# Designing a nanobody against a Lutibacter DUF4252 protein

The target, a DUF4252 domain-containing protein from Lutibacter: MKIVALFFLTIAFLTSNPTLDAVRKEFPNITSEAQADDFIAGLSNSNTAEAKGYIAAMNFMKSRFVGFPFTKLKYFKLGKNQLDEVIANNPKNLEMRYIRYLMQKQIPDFLGYHQNIDEDFKAIIAGFKKYDLATSLKIKIVSNMLLVDNLTETEKSELNKLKQNL

The starting nanobody: DVQLVESGGGSVQAGGSLRLSCAASGRTYSILGMAWFRQAPGKEREFVVAIYPSFGYTSYADSVKGRFTISVDNAKDTVYLQMNSLKPEDTAVYYCAASRGFSVREGYIDYWGLGTQVTVSS

The predicted pose of the binder on its target:
Amino acid sequence: MKIVALFFLTIAFLTSNPTLDAVRKEFPNITSEAQADDFIAGLSNSNTAEAKGYIAAMNFMKSRFVGFPFTKLKYFKLGKNQLDEVIANNPKNLEMRYIRYLMQKQIPDFLGYHQNIDEDFKAIIAGFKKYDLATSLKIKIVSNMLLVDNLTETEKSELNKLKQNL
Amino acid sequence: DVQLVESGGGSVQAGGSLRLSCAASGRTYSILGMAWFRQAPGKEREFVVAIYPSFGYTSYADSVKGRFTISVDNAKDTVYLQMNSLKPEDTAVYYCAASRGFSVREGYIDYWGLGTQVTVSS
Repeated sequence: MKIVALFFLTIAFLTSNPTLDAVRKEFPNITSEAQADDFIAGLSNSNTAEAKGYIAAMNFMKSRFVGFPFTKLKYFKLGKNQLDEVIANNPKNLEMRYIRYLMQKQIPDFLGYHQNIDEDFKAIIAGFKKYDLATSLKIKIVSNMLLVDNLTETEKSELNKLKQNL
Repeated sequence: DVQLVESGGGSVQAGGSLRLSCAASGRTYSILGMAWFRQAPGKEREFVVAIYPSFGYTSYADSVKGRFTISVDNAKDTVYLQMNSLKPEDTAVYYCAASRGFSVREGYIDYWGLGTQVTVSS
């Protein structure tokens, strides 16, 4: 019994992905290429939608830190393509739609990646309260969405209402 | 590690023209987008125009379209803002801004100049 309980605690500790917990805490505040690469490396052994989606987010965010404009574009496209694939394969994963919403809200129009803003926003507003994710993480996600500097008044109102009801 | 220095501000009567310059120095190779913002007294700073020199893309605020033109001198790491048909409402401090990323939204700007005053009298 005590040996089985100790083995259970060891297995529970080993089955958690502390890199996923860490990237959920730090995102979207990534400050270096090395930090992004460390997250990618720590997530690469996982096949979950969440691990793949945060790898995509890290690749997108590397575009800020790499030196040359066309290398920046390469990382933007890599992150975009990886994230769109994760969401296409996991359309009910609202955490991945949140990541795409943050990406699409920040970039300029000429990159042609704004088509899912309303779709992803509406899915989060409608489904997030009952979504199977820790309440503290849901509050953090909605708080991160509220920090977007180009929210409409309607978007602000709906996000505040959602946060209040979590 | 990047410094932005504006020049070319001044006073002009309505209908006049000014040209602003923004000279970038330091690690300028990492800059992807440059922008002009302006702040009138008692108002929030607002976007005026952006340029992405490596992609040949420009974007103008509606209030300045057709009157303002942004350009770049790639050899000098210098951006110019030609302001024509100036109006009293163009009166503001004009700030040069630069981003290492694709966003030039105010929260994503990495480097700010100190600003240059533009005054348009009626």

Numbering runs sequentially along each chain, not by an antibody scheme. Target residues are always identified as such, and all others belong to the binder.

The site is largely helical. The nanobody's CDR2 loop lays Tyr52, Phe55 and Tyr57 across a hydrophobic patch formed by target Pro69, Leu73, Pro108 and Phe110. In CDR3, Phe102 nestles against target residues including Leu73, Phe76 and Leu111, while Asp110 forms a salt bridge with target Arg64. The same loop reaches a polar edge around target Gln106, Asp149 and Asn150.

All structures and binding outcomes here are computed, not measured. Each variant is made from, and compared with, the best design so far, called the working design.

## CDR3 and the polar edge

If the Gly101Asn/Tyr108Ile variant were built, would it bind better than the starting design?

Result: Probably not; it is predicted to fall far short. Gly101 only grazes target Arg64, while Tyr108 hydrogen-bonds to that arginine through its backbone and rests on target Gln106. The variant cannot be placed reliably, so no new contacts show which mutation matters.

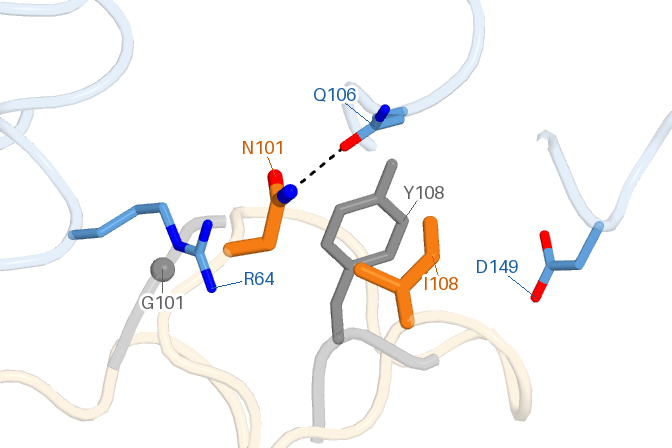
Tyr108Ile and Gly101Asn near target Arg64, Gln106 and Asp149, with old side chains gray, new ones orange and target residues blue. Dashes in these pictures mark polar contacts in a single prediction; the text follows the consensus of the predictions, so the two can differ.

Does Ser30Asn/Glu106Arg/Gly107Arg change the stability of the complex?

Result: Yes, the modelled association becomes more stable, and this becomes the working design. Glu106 and Gly107 hardly reach target Asp149. Now Arg106 makes a backbone hydrogen bond to it, and Arg107 lies against target Leu147, bonding to its backbone. Position 30 in CDR1 stays peripheral. Replacing negative charge with positive near an aspartate plausibly helps, though no mutation is isolated.

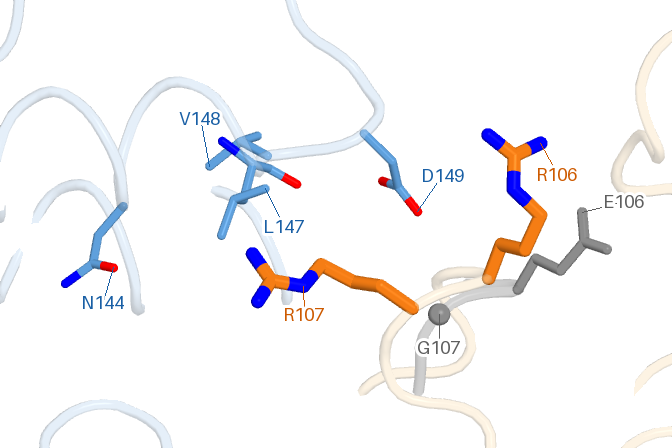
Gly107Arg and Glu106Arg beside target Asn144, Leu147 and Asp149.

How does Tyr57Met/Ser103Tyr/Asp110Glu compare with the working design?

Result: It probably underperforms. Met57 still touches target Phe110, and Glu110 keeps the salt bridge. Tyr103 trades serine's hydrogen bond to the backbone of target Gln106 for one to that of target Phe60, and packs more widely. Val104 gains contacts, but Phe55, Phe102 and Arg107 all lose some, suggesting that local gains disturb the fit elsewhere.

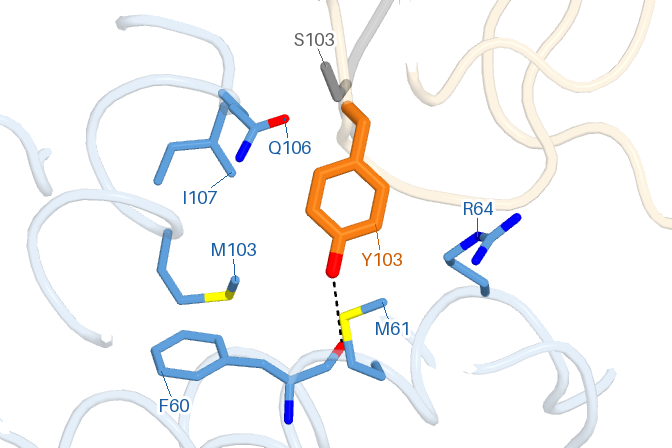
Ser103Tyr among target Phe60, Met61, Arg64, Gln106 and Ile107.

What impact does Arg100Asn/Gly101Gln have on binding strength?

Result: Predicted strength drops sharply. Asn100 removes a positive charge close to target Arg64, and both new side chains pack against that arginine. The backbone bond to target Lys72 survives, but Arg100's packing on target Phe65 is gone. That packing may outweigh the repulsion, or the loop may need glycine's flexibility at 101.

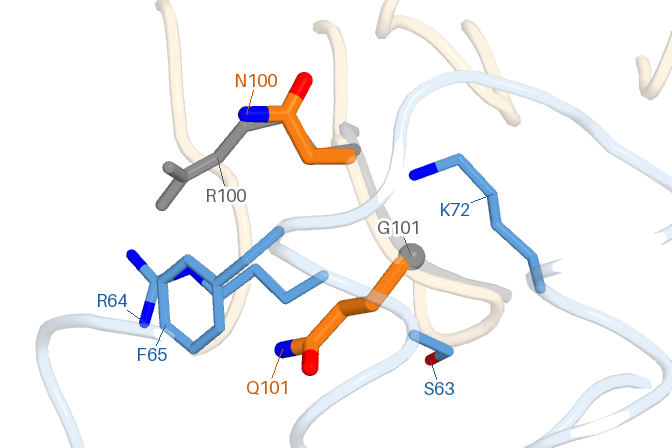
Arg100Asn and Gly101Gln near target Arg64, Phe65 and Lys72.

## The hydrophobic patch and the CDR3 flank

What consequence does Phe55Gly/Tyr57His have for binding?

Result: Binding is expected to become much weaker. Phe55 covers target Pro69, Leu73 and Phe110, and Tyr57 also leans on that phenylalanine. The variant has no dependable bound structure. Glycine removes one ring and histidine makes the other smaller and more polar, which likely leaves the patch poorly covered.

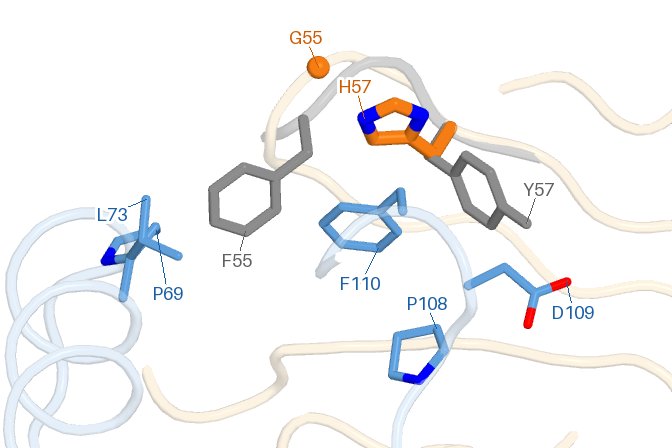
Phe55Gly and Tyr57His, overlaid on the earlier design's pose, with target Pro69, Leu73 and Phe110.

Should Ser103Ile/Tyr108Phe count as a downgrade, an upgrade or a lateral move?

Result: It is a predicted upgrade, and both mutations carry forward. Ile103 gives up serine's hydrogen bond but adds packing against target Ile107, a natural nonpolar partner. The ring at 108 shifts from target Gln106 to target Pro28. Elsewhere, Arg105 gains a salt bridge with target Asp149 and Tyr57 reaches target Pro108, while Arg107 loses its bond to target Leu147. The benefit may be spread across these changes.

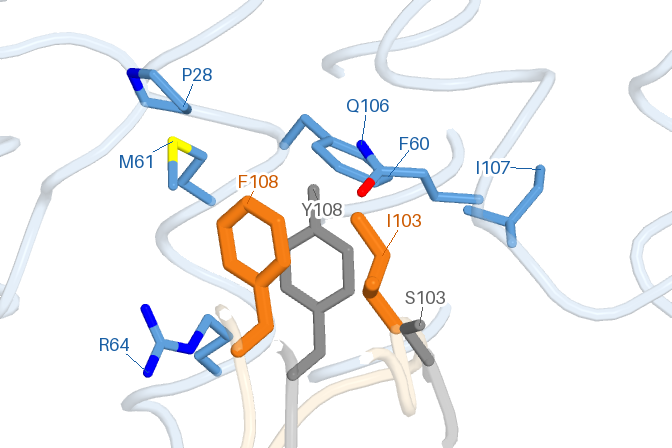
Ser103Ile and Tyr108Phe with target Pro28, Phe60, Gln106 and Ile107.

Would Arg100Asp/Arg107Val, if built, beat the working design?

Result: Probably not; its computed binding is far poorer. Aspartate might seem a good neighbour for target Arg64, but Arg100 packs along target Arg64 and Phe65, while Arg107 touches target Pro28 and Leu147 and hydrogen-bonds to target Asn144. The short replacements probably lack that reach, although no clear binding position emerges to confirm it.

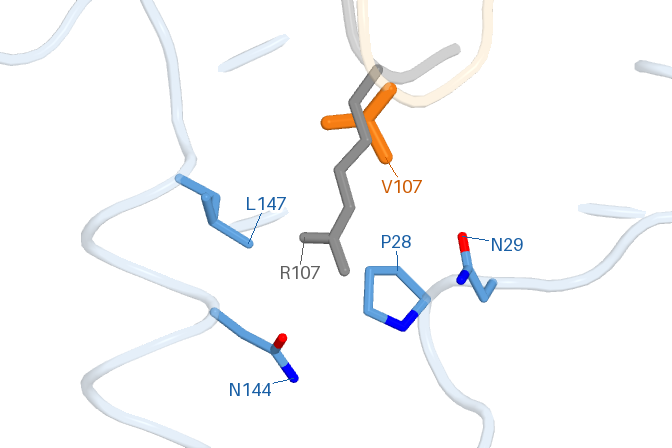
Arg107Val, overlaid on the earlier design's pose, with target Pro28, Asn144 and Leu147.

Does Tyr52Arg/Phe55Ile alter how stably the two proteins associate?

Result: Yes, the association is predicted to be much less stable. Tyr52 lies on target Pro108 and Phe110, and Phe55 on target Pro69 and Phe110. The variant's placement is uncertain, but flat rings plausibly suit these surfaces better than a charged or branched side chain.

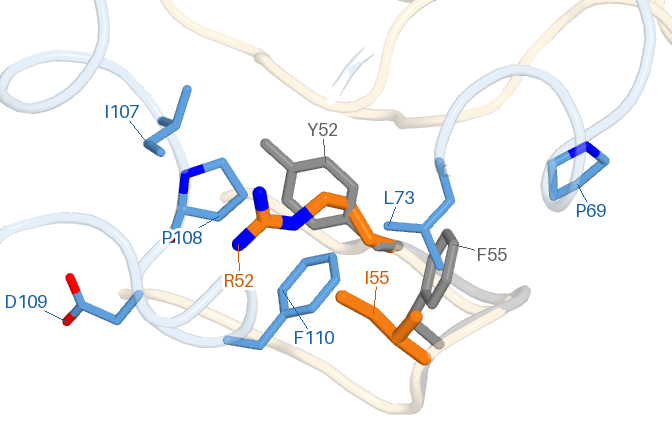
Tyr52Arg and Phe55Ile, overlaid on the earlier design's pose, with target Pro69, Pro108 and Phe110.

How does Phe102Tyr/Arg106Tyr fare against the working design?

Result: It probably underperforms by a wide margin. Tyr102 occupies the same hollow as Phe102 but loses target Leu73 and Phe110 while gaining target Pro108. Tyr106 keeps the backbone bond to target Asp149 without arginine's packing or charge. Either a hydroxyl in nonpolar surroundings or the lost charge could be responsible, despite added contacts at Phe108.

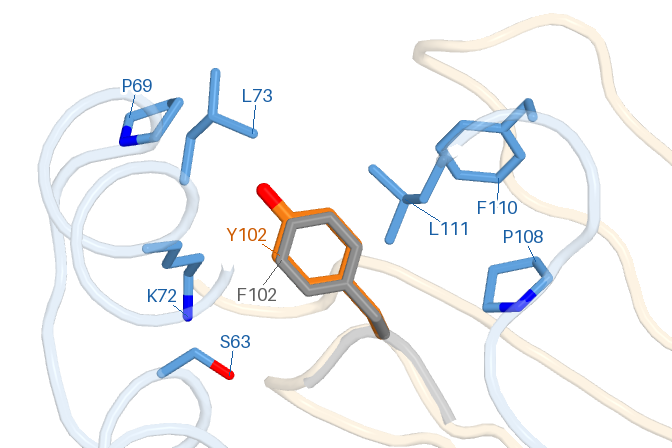
Phe102Tyr among target Ser63, Lys72, Leu73, Phe110 and Leu111.

What is the impact of Tyr52Gly/Arg107Leu on binding strength?

Result: Modelled strength falls steeply, and no trustworthy complex emerges. Glycine cannot replace Tyr52's ring against target Pro108 and Phe110, and leucine's side chain cannot reproduce Arg107's hydrogen bond to target Asn144. Either loss may contribute.

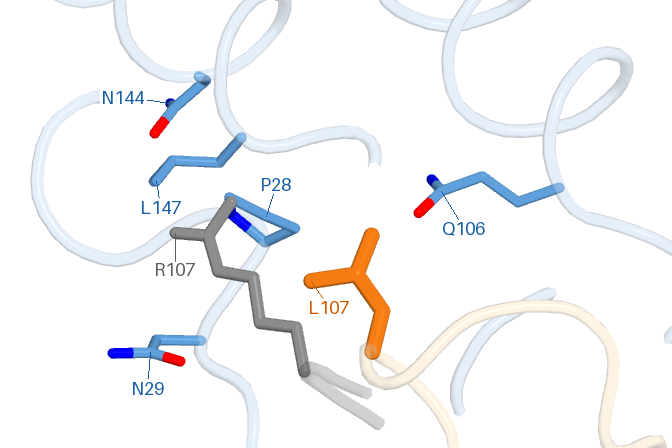
Arg107Leu, overlaid on the earlier design's pose, with target Pro28, Asn29, Asn144 and Leu147.

## Around target Arg64 and Gln106

What does Met34Arg/Phe108Trp do to binding?

Result: Predicted binding becomes stronger, and this variant is now the working design. Where Phe108 rests on target Pro28, Trp108 also spans target Met61, Arg64 and Gln106, hydrogen-bonding to the glutamine. Asn30 gains a backbone bond to target Lys72. Position 34 in CDR1 makes no lasting target contact before or after, so tryptophan's larger ring and hydrogen-bond donor are the likelier explanation, though untested alone.

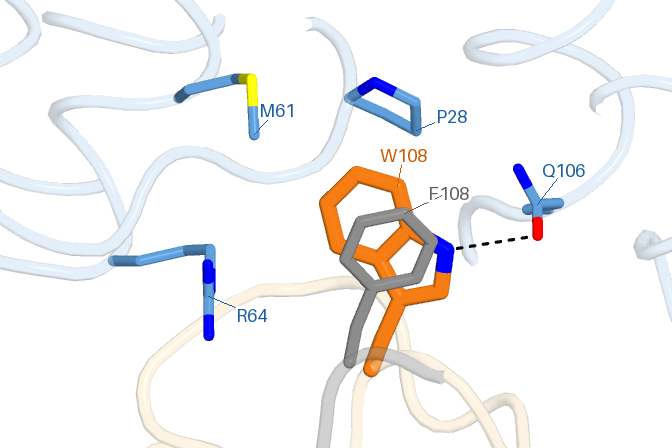
Phe108Trp against target Pro28, Met61, Arg64 and Gln106.

Is Ile103Asn/Asp110Thr a step down, up or sideways?

Result: It is a large predicted step down. Asn103 stays on target Gln106 but loses isoleucine's contacts with target Phe60 and Ile107. Thr110, being uncharged, forfeits the salt bridge and scarcely meets target Arg64. Asn30 and Tyr57 lose contacts too, so the disturbance appears to spread.

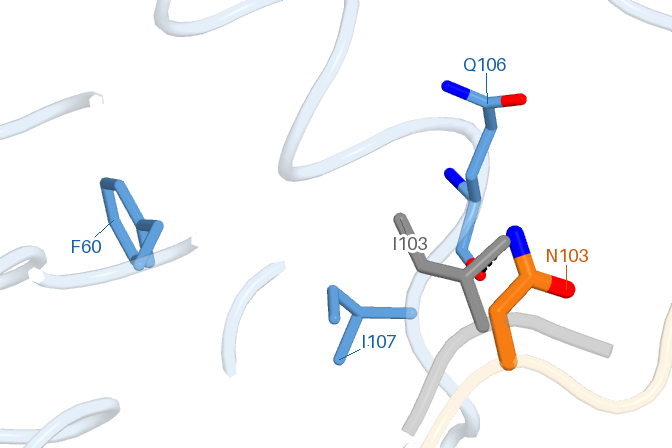
Ile103Asn beside target Phe60, Gln106 and Ile107.

How does Ile103Thr/Arg107Gly measure up to the working design?

Result: It probably performs worse. Thr103 exchanges packing on target Phe60 and Ile107 for a hydrogen bond to the backbone of target Gln106. Gly107, with no side chain, loses Arg107's current contacts: a hydrogen bond to target Asn29 and packing on target Leu147. This variant alone cannot separate the two effects.

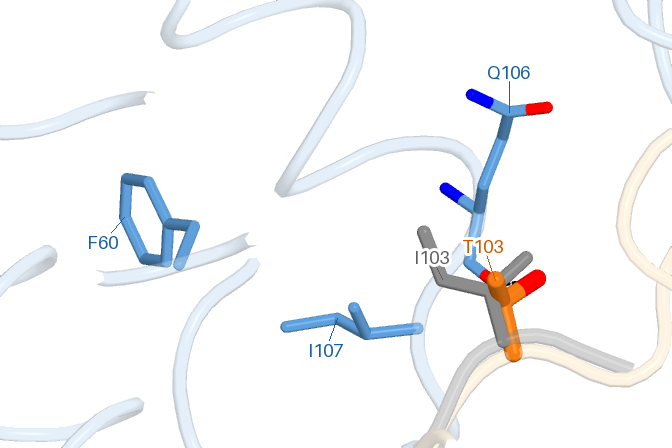
Ile103Thr beside target Phe60, Gln106 and Ile107.

What effect does Tyr29Phe/Ile103Ser have on binding strength?

Result: Computed strength is about the same, and the working design stays. Either ring at 29 only brushes target Gly67. Ser103 makes the same exchange as threonine, and Arg107 slips off target Leu147. A hydrogen bond can apparently stand in for packing at 103, which suggests that Arg107Gly contributes to the previous loss.

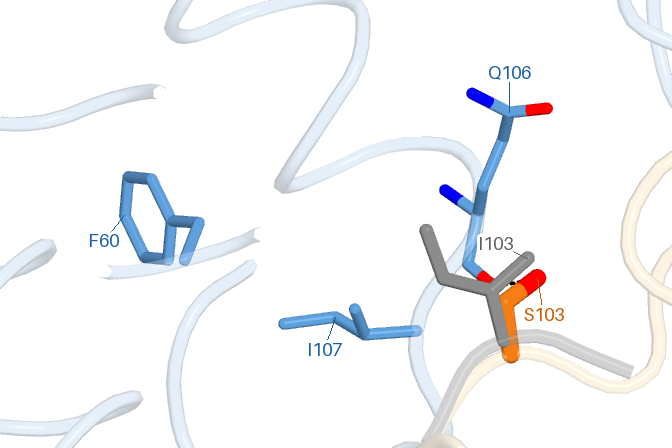
Ile103Ser beside target Phe60, Gln106 and Ile107.

What follows for binding from Asn30Ser/Arg105Ser?

Result: Binding is modelled as much weaker. Ser30 loses asparagine's hydrogen bonds to target Lys72. Ser105 hydrogen-bonds to target Gln106 and Asp149, but gives up Arg105's salt bridge and its packing on target Asp149 and Asn150. Arg106 takes over the salt bridge, apparently without making up for the losses.

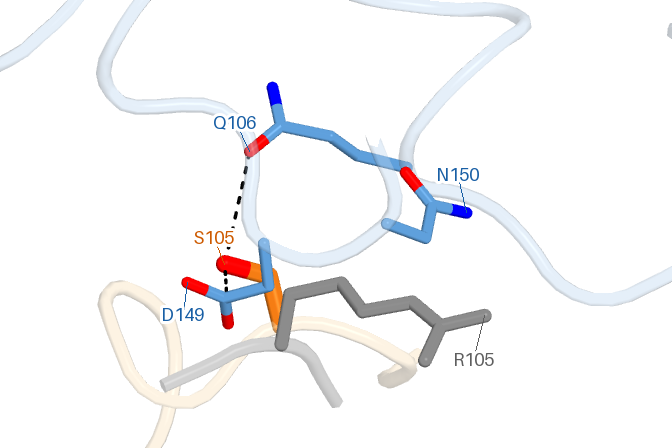
Arg105Ser near target Gln106, Asp149 and Asn150.

## Around target Pro69 and Leu73

Should we regard Phe55Ala/Tyr57Gly as a downgrade, an upgrade or neither?

Result: It is predicted to be a major downgrade. Ala55 keeps contact with target Phe110 but loses target Pro69, while Gly57 leaves target Pro108 and only skims target Phe110. Leu32, Ile103 and Arg106 also shed contacts, suggesting that these rings help seat the whole binder.

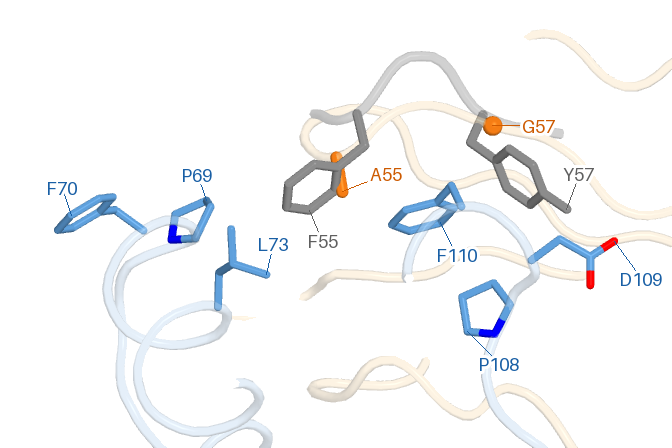
Phe55Ala and Tyr57Gly with target Pro69, Pro108 and Phe110.

Supposing Arg100Lys/Phe102Tyr were built, would it outdo the working design?

Result: Probably not; it is expected to fall far short. Lys100 keeps the charge and the backbone bond to target Lys72 but loses target Phe65. Tyr102 retains phenylalanine's contacts and adds a hydrogen bond to the backbone of target Leu73. Yet Leu32 and Phe55 come off target Pro69, and Ile103 off target Phe60. Even conservative mutations may shift a close fit.

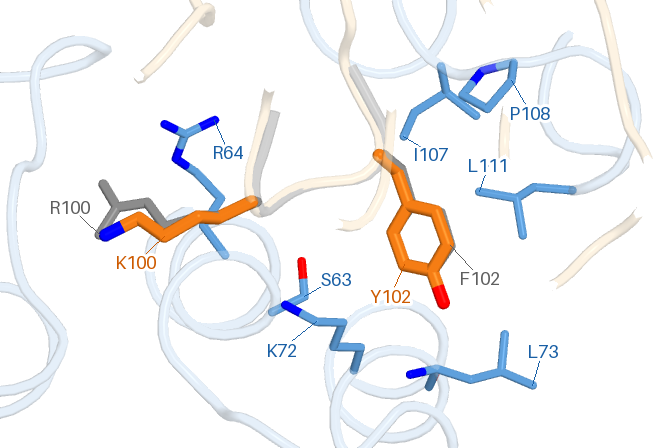
Phe102Tyr and Arg100Lys among target Ser63, Arg64, Lys72 and Leu73.

## The whole interface

The best design carries Ser30Asn/Met34Arg/Ser103Ile/Glu106Arg/Gly107Arg/Tyr108Trp and is predicted to bind far better than the start, with a confidently modelled interface.

Its sequence: DVQLVESGGGSVQAGGSLRLSCAASGRTYNILGRAWFRQAPGKEREFVVAIYPSFGYTSYADSVKGRFTISVDNAKDTVYLQMNSLKPEDTAVYYCAASRGFIVRRRWIDYWGLGTQVTVSS

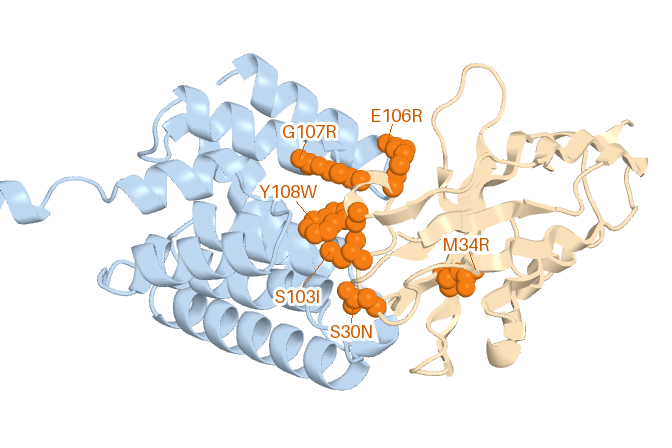
The final complex, with the target pale blue, the binder pale orange and side chains that differ from the start as orange spheres.

What does this target want from a binder? Every variant combines mutations, so preferences at single positions are inferences. On the hydrophobic patch, the predictions favor aromatic rings at 52, 55 and 57, and phenylalanine at 102. Around target Arg64, they favor Arg100 despite its like charge, Gly101, a broad tryptophan at 108 and a salt-bridging Asp110. Toward target Leu147 and Asp149, they favor long, positive arginines at 105, 106 and 107. Asn30 supplies hydrogen bonds to target Lys72, and position 103 appears to accept isoleucine or serine.

The predictions argue against shrinking the CDR2 rings, shortening the contacting arginines, replacing Gly101 or adding a hydroxyl to Phe102. They favor new contacts that leave the hydrophobic patch well covered.